The target was DNA-directed RNA polymerase subunit K from Candidatus Bathyarchaeota archaeon.

Target sequence: MALKKRISDNHVVIGPPHLTRYEYETLVAIRAIQIAYGAPAFLSKDELKMIDSSNPIQIAKMEISKKKVPLTICRYLPTGEYQLIPLAWLEVLDE

Starting minibinder sequence: SRPMTKLVLQIILEVLKDLDAGLRKEFKAEGFSDAQIQAKVKATVQPFLKPVFGFVLSMGLDLSDFYNEIKDEEPEVTQAMIQEAIDAL

Backbone model:
Amino acid sequence: MALKKRISDNHVVIGPPHLTRYEYETLVAIRAIQIAYGAPAFLSKDELKMIDSSNPIQIAKMEISKKKVPLTICRYLPTGEYQLIPLAWLEVLDE
Amino acid sequence: SRPMTKLVLQIILEVLKDLDAGLRKEFKAEGFSDAQIQAKVKATVQPFLKPVFGFVLSMGLDLSDFYNEIKDEEPEVTQAMIQEAIDAL
């Protein structure tokens, strides 16, 4: 088992300051599945009216873009060092 | 259980299509050739399924047959295989 070394900085050290396409789609998939299984949405009734609230993917995308859900990602360096990065620290790009 | 499994697989397929399309658009904007884009998209999409299916399995769904088939295929073929499997449920 490779030795894991956690980076404990209070800002993004590993990778770009935004959520990558891969990370974004992974979070959307996981969150949409949680919602499909009955997890409550972190969106207000007004926010839910802006989307198709029967579609768990649309709910997940809005939650992530508005940072309404407390998600954390893990990024690794080739050395085995890693950083746990809260979604709140990352810019979410809509394009 | 089968309607829930089908819904979950449909979510995964839609996300895979979004990932594939988004990556191709981003790599094209960066100036990569079509051959380079195909290789880079495959390298990104192929390992995407493992963490997603791992999470789904942790919730009690049995997608192991899908996962084993998908891990051995190219991303575009993988999407077709997922859809065929959903239709068979």

All structures and effects on binding were computed rather than measured, and each outcome reflects a judgement of a predicted interface.

## Mutant 1: G22E

G22E was predicted to be detrimental to binding relative to the starting design, which remained the current lead. G22, in binder helix 1, had only grazed target R21. The glutamate made similarly marginal contact with target R21 and E95, while binder L23 lost its packing against R21.

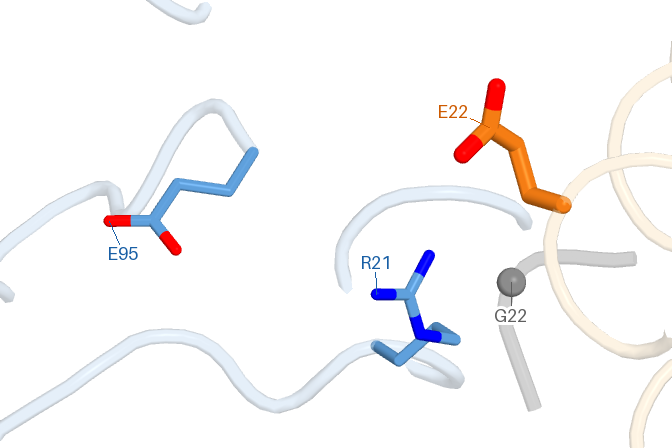
G22E beside target R21 and E95, with the old side chain gray, the new one orange and target residues blue. Each close-up shows one of several predicted models, with close polar atoms joined by dashes; a bond that most other predictions lack is treated as absent in the text.

## Mutant 2: L19N

L19N was computationally classed as strongly affinity-reducing. In helix 1, L19 had rested against target R21 and E25, whereas the mutant could not be placed reliably on the target. A small polar amide was presumably a poor partner for the aliphatic stems of these charged residues.

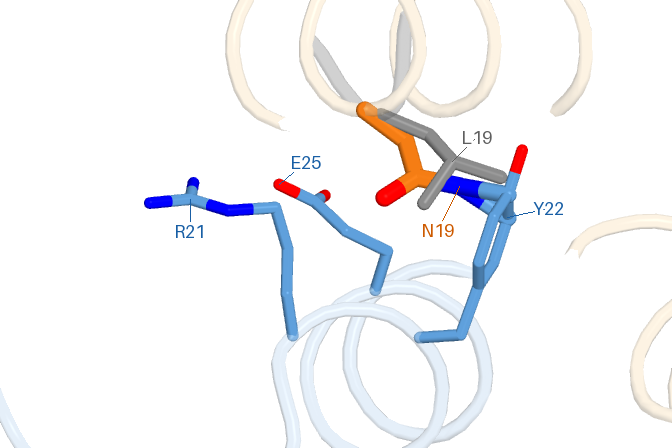
L19N with target R21, Y22 and E25.

## Mutant 3: L61M

L61M had a higher predicted affinity than the current lead and replaced it. The loop residue L61 had packed against target Y37, which the more flexible methionine only brushed, so the contacts did not explain the gain.

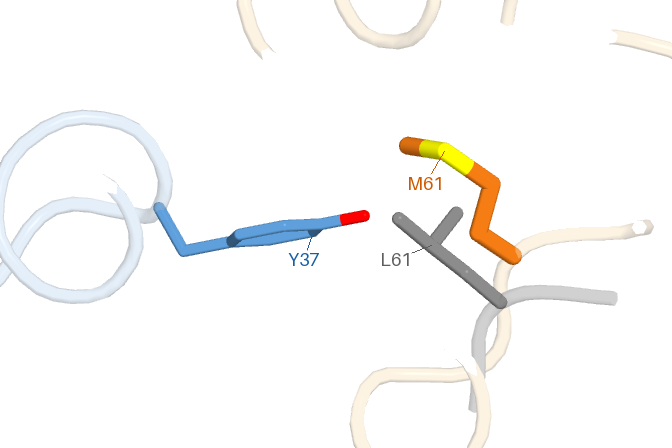
L61M next to target Y37.

## Mutant 4: G22E

With G22E added to the L61M background, the binder was expected to grip far more loosely than the current lead. This time the glutamate lay against target R21 and formed a salt bridge with it, but binder L23 again lost R21, and binder T44 lost target Y22. The charge pair apparently did not repay the lost packing.

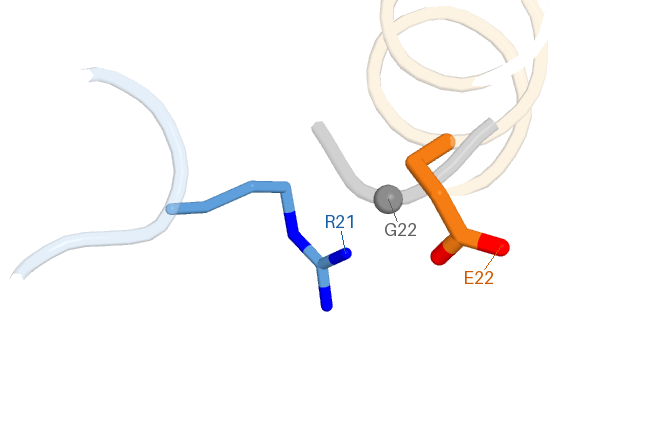
G22E alongside target R21.

## Mutant 5: M4L+A43D+F55I

M4L+A43D+F55I was predicted to benefit binding and became the current lead, retaining L61M. In helix 1, L4 covered target A36 and Y37 as methionine had. In helix 2, neither residue at position 43 made steady contact, and I55 kept target I30 but gave up the phenylalanine's contacts with I33 and Q34. Binder V8 also lost target I33. These losses did not account for the improvement, and no single mutation could be credited.

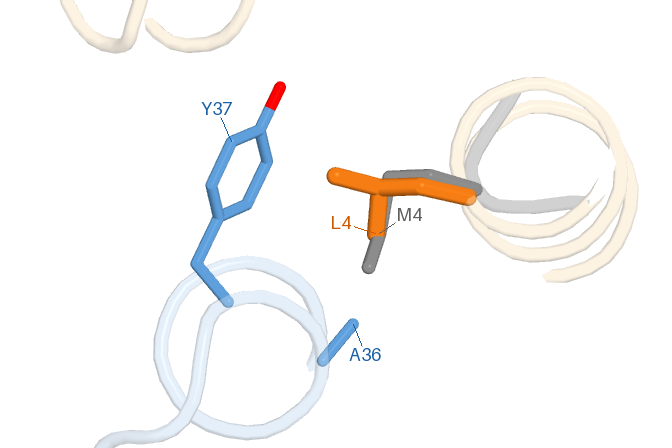
M4L with target A36 and Y37.

## Mutant 6: D18E

The prediction for D18E was a large reduction in affinity. Both acids at this helix 1 position formed a salt bridge with target K61 while lying near the like-charged target E25. Elsewhere, binder F48 lost target E25 and binder I55 lost target I30, suggesting that the longer side chain altered how helix 2 was seated.

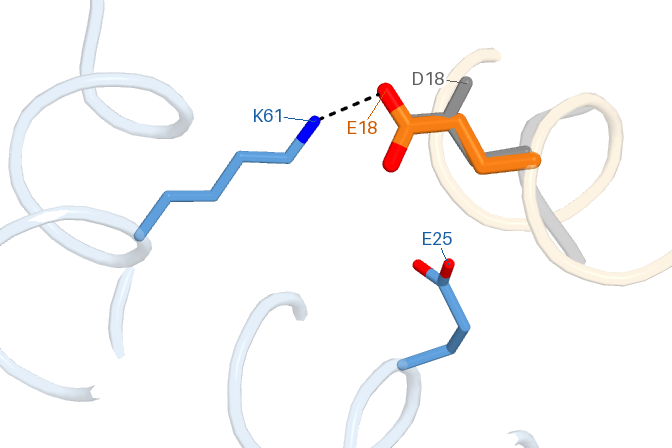
D18E with target E25 and K61.

## Mutant 7: I11P

For I11P, modelled affinity was far lower than that of the current lead. I11 had nestled among target A32, I33, P56 and I57, and the mutant had no dependable binding pose. Proline probably both underfilled this hydrophobic patch and, lacking a backbone amide hydrogen, disturbed helix 1.

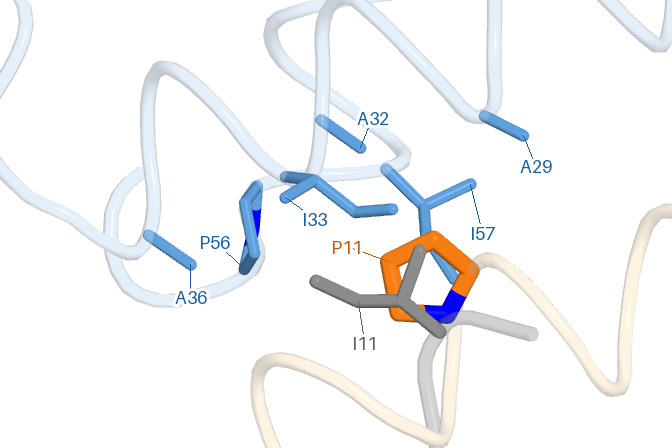
I11P amid target A29, A32, I33, A36, P56 and I57.

## Mutant 8: D18N+E26R+V56I

Once D18N+E26R+V56I was introduced, the predicted hold on the target was much looser, and the binder's placement became uncertain. Binder D18 and E26 had formed salt bridges with target K61 and R21, respectively, while V56 in helix 2 had skimmed target I33 and Y37. Neutralizing one acid and reversing the other's charge plausibly removed those attractions, although the individual effects were not separated.

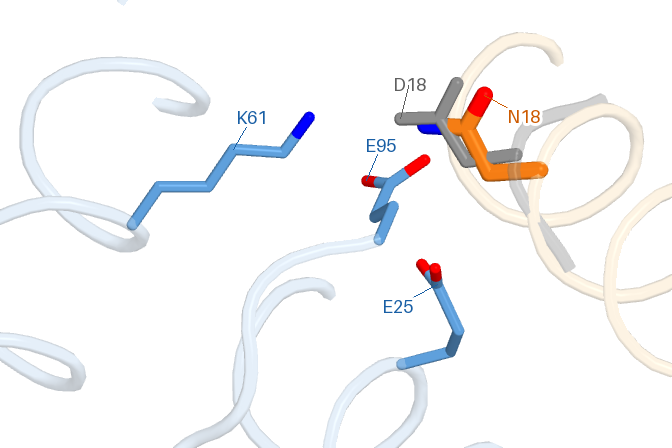
D18N with target E25, K61 and E95.

## Mutant 9: M59Q

M59Q was predicted to be highly detrimental to binding. The glutamine, in helix 2, preserved the methionine's packing against target Y37 and added a hydrogen bond to it. However, binder F48 lost target E25, and binder I55 shifted from target I30 to I33. The new bond may not have offset this rearrangement and the cost of desolvating an amide.

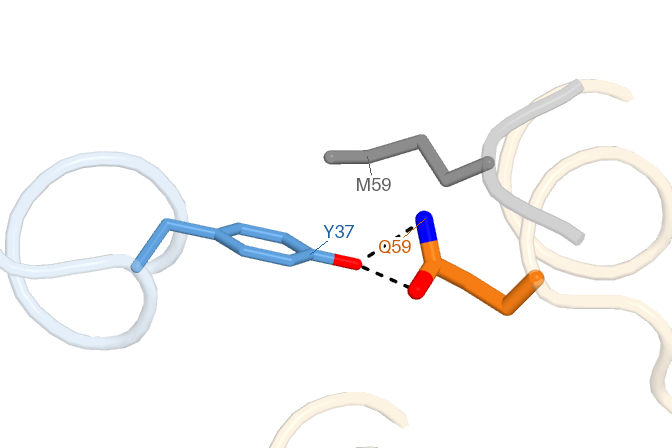
M59Q near target Y37, with the old binder superposed on the new pose.

## Mutant 10: I11V+D18E+M61F

I11V+D18E+M61F was computed to be strongly affinity-reducing. The smaller V11 retained target A32 and I57 but no longer reached I33 or P56, and E18 kept the aspartate's charged neighbours. Binder F61 and V8 both gained packing against target Y37. Because D18E alone had already fared badly, the decline could not be assigned to the valine or phenylalanine.

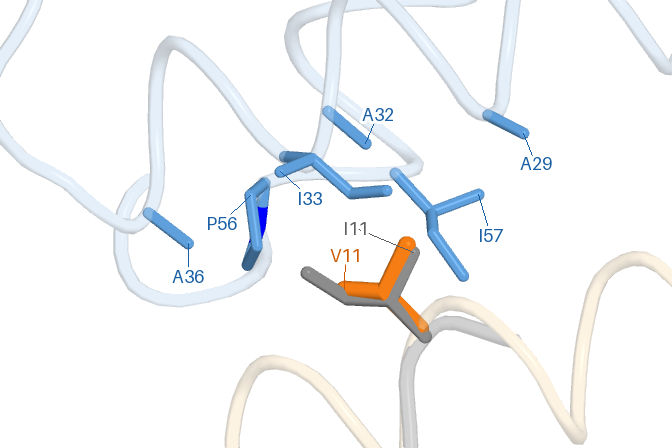
I11V amid target A29, A32, I33, A36, P56 and I57.

## Mutant 11: T44A+F48W+I55F

T44A+F48W+I55F, all in helix 2, gave a lower predicted affinity than the current lead. A44 scarcely reached target Y22, against which threonine had packed. W48 kept target Y22, E25 and T26, added A29, and formed a hydrogen bond to T26 and a backbone hydrogen bond with Y22. The restored F55 regained target I33 and Q34, and binder V8 gained target I33 and Y37. The broader contacts left the decline unexplained.

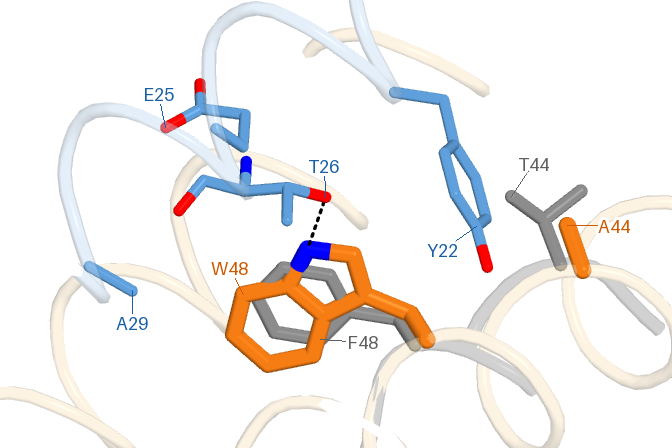
F48W and T44A with target Y22, E25, T26 and A29.

## Mutant 12: L7I

With L7I, the binder was expected to hold the target much less tightly. L7, in helix 1, had lain against target A36 and P56, both of which isoleucine only grazed. Moving the branch closer to the backbone probably withdrew bulk from this surface, despite the similar hydrophobicity.

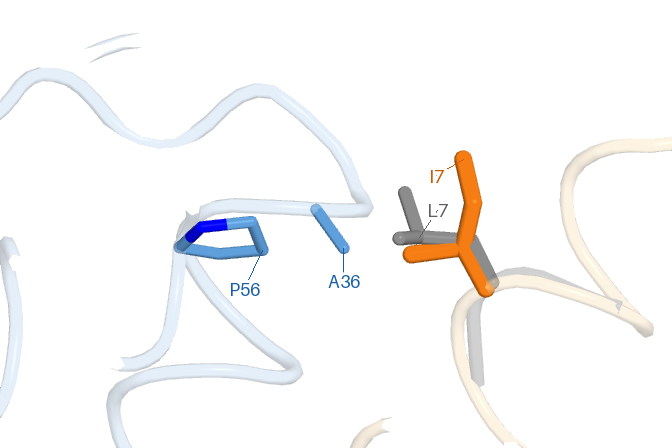
L7I beside target A36 and P56.

## Mutant 13: L19M

L19M was predicted to impair binding severely. Methionine kept target E25 but exchanged R21 for Y22. Binder V8 and I55 gained target I33, and binder E26 gained packing against R21, but binder F48, I55 and M59 lost target E25, I30 and Y37, respectively. Together with L19N, this suggested that leucine's shape mattered as well as its nonpolar character.

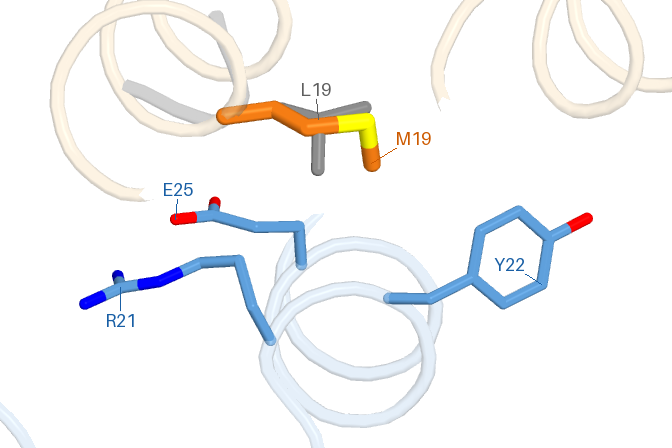
L19M with target R21, Y22 and E25.

## Mutant 14: L4T+L7F+G22D

L4T+L7F+G22D was classed as greatly reducing predicted affinity, and no reliable complex emerged. Binder L4 had contacted target A36 and Y37, L7 had contacted target A36 and P56, and G22 had brushed target R21. A smaller polar residue at 4, a bulky ring at 7 or another acid at 22 could each have contributed.

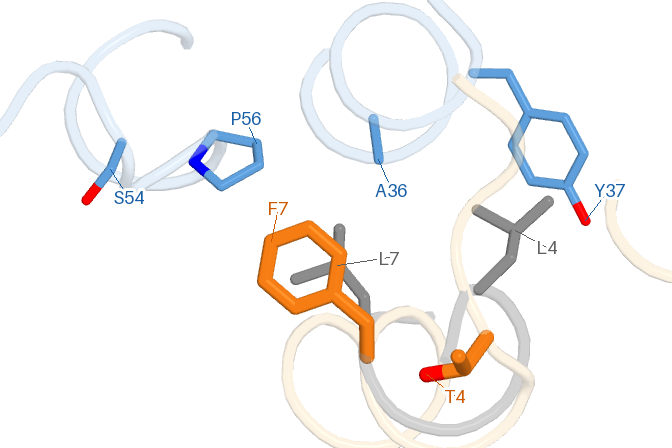
L7F and L4T with target A36, Y37, S54 and P56.

## Mutant 15: V15D

The computed affinity of V15D was far below that of the current lead. V15, in helix 1, had sat against target E25, A29 and I57, whereas the mutant's pose was uncertain. Aspartate would presumably bury a charge against nonpolar side chains while being repelled by E25.

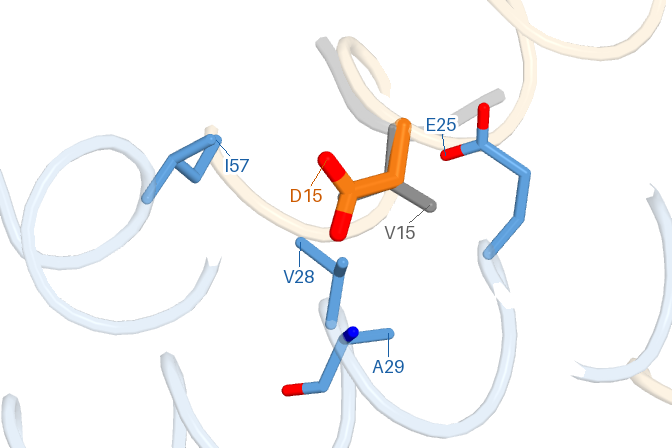
V15D superposed on the earlier design's pose, with target E25, V28, A29 and I57.

## Mutant 16: V56L

After V56L, the modelled grip was much looser than that of the current lead. V56 had only skimmed target I33 and Y37, whereas leucine packed against I33, as did binder V8. These added contacts offered no clear reason for the loss.

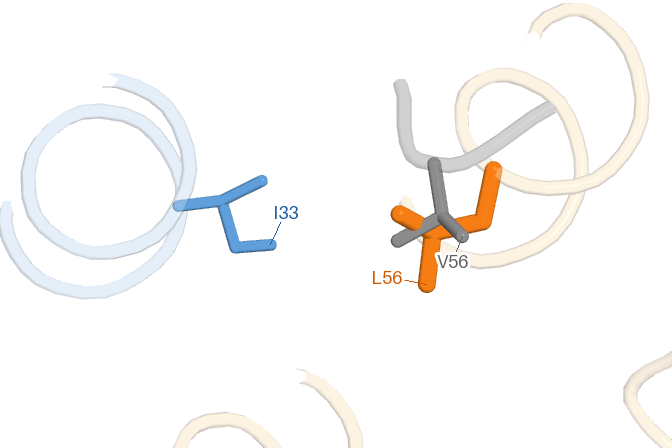
V56L next to target I33.

## The final design and the target's preferences

The best design was mutant 5, which carried M4L+A43D+F55I+L61M. It had a confidently modelled interface and was predicted to bind far better than the starting design.

Final sequence: SRPLTKLVLQIILEVLKDLDAGLRKEFKAEGFSDAQIQAKVKDTVQPFLKPVFGIVLSMGMDLSDFYNEIKDEEPEVTQAMIQEAIDAL

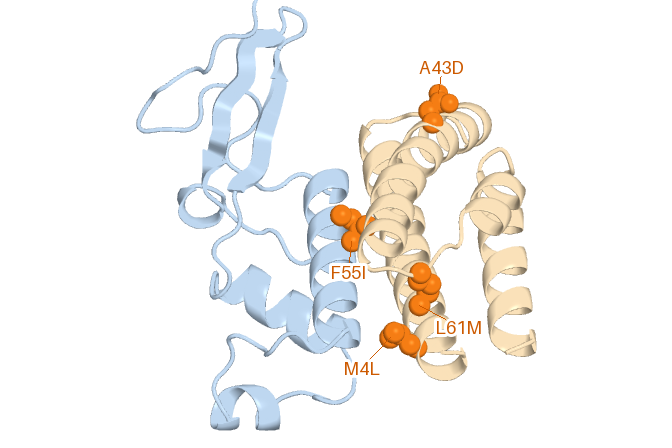
The final complex, with the target pale blue, the binder pale orange and side chains differing from the start as orange spheres.

The predictions favored a closely fitted aliphatic face on binder helix 1: L4 and L7 around target A36, I11 against target A32, I33, P56 and I57, V15 over target A29, and L19 against target R21 and E25. Binder D18 and E26 supplied acidic partners for target K61 and R21, with aspartate preferred to glutamate at 18. On helix 2, the favored design placed T44 and the aromatic F48 against target Y22, and the nonpolar V52, I55 and M59 against target A29, I30 and Y37, respectively. Methionine was preferred to leucine at binder position 61.

The predictions disfavored polar replacements at binder positions 15, 19 and 59, proline at 11 and glutamate at 22. Even the conservative L7I, L19M and V56L were costly, so the modelled interface favored preserving side-chain shape over simply adding packing, hydrogen bonds or salt bridges.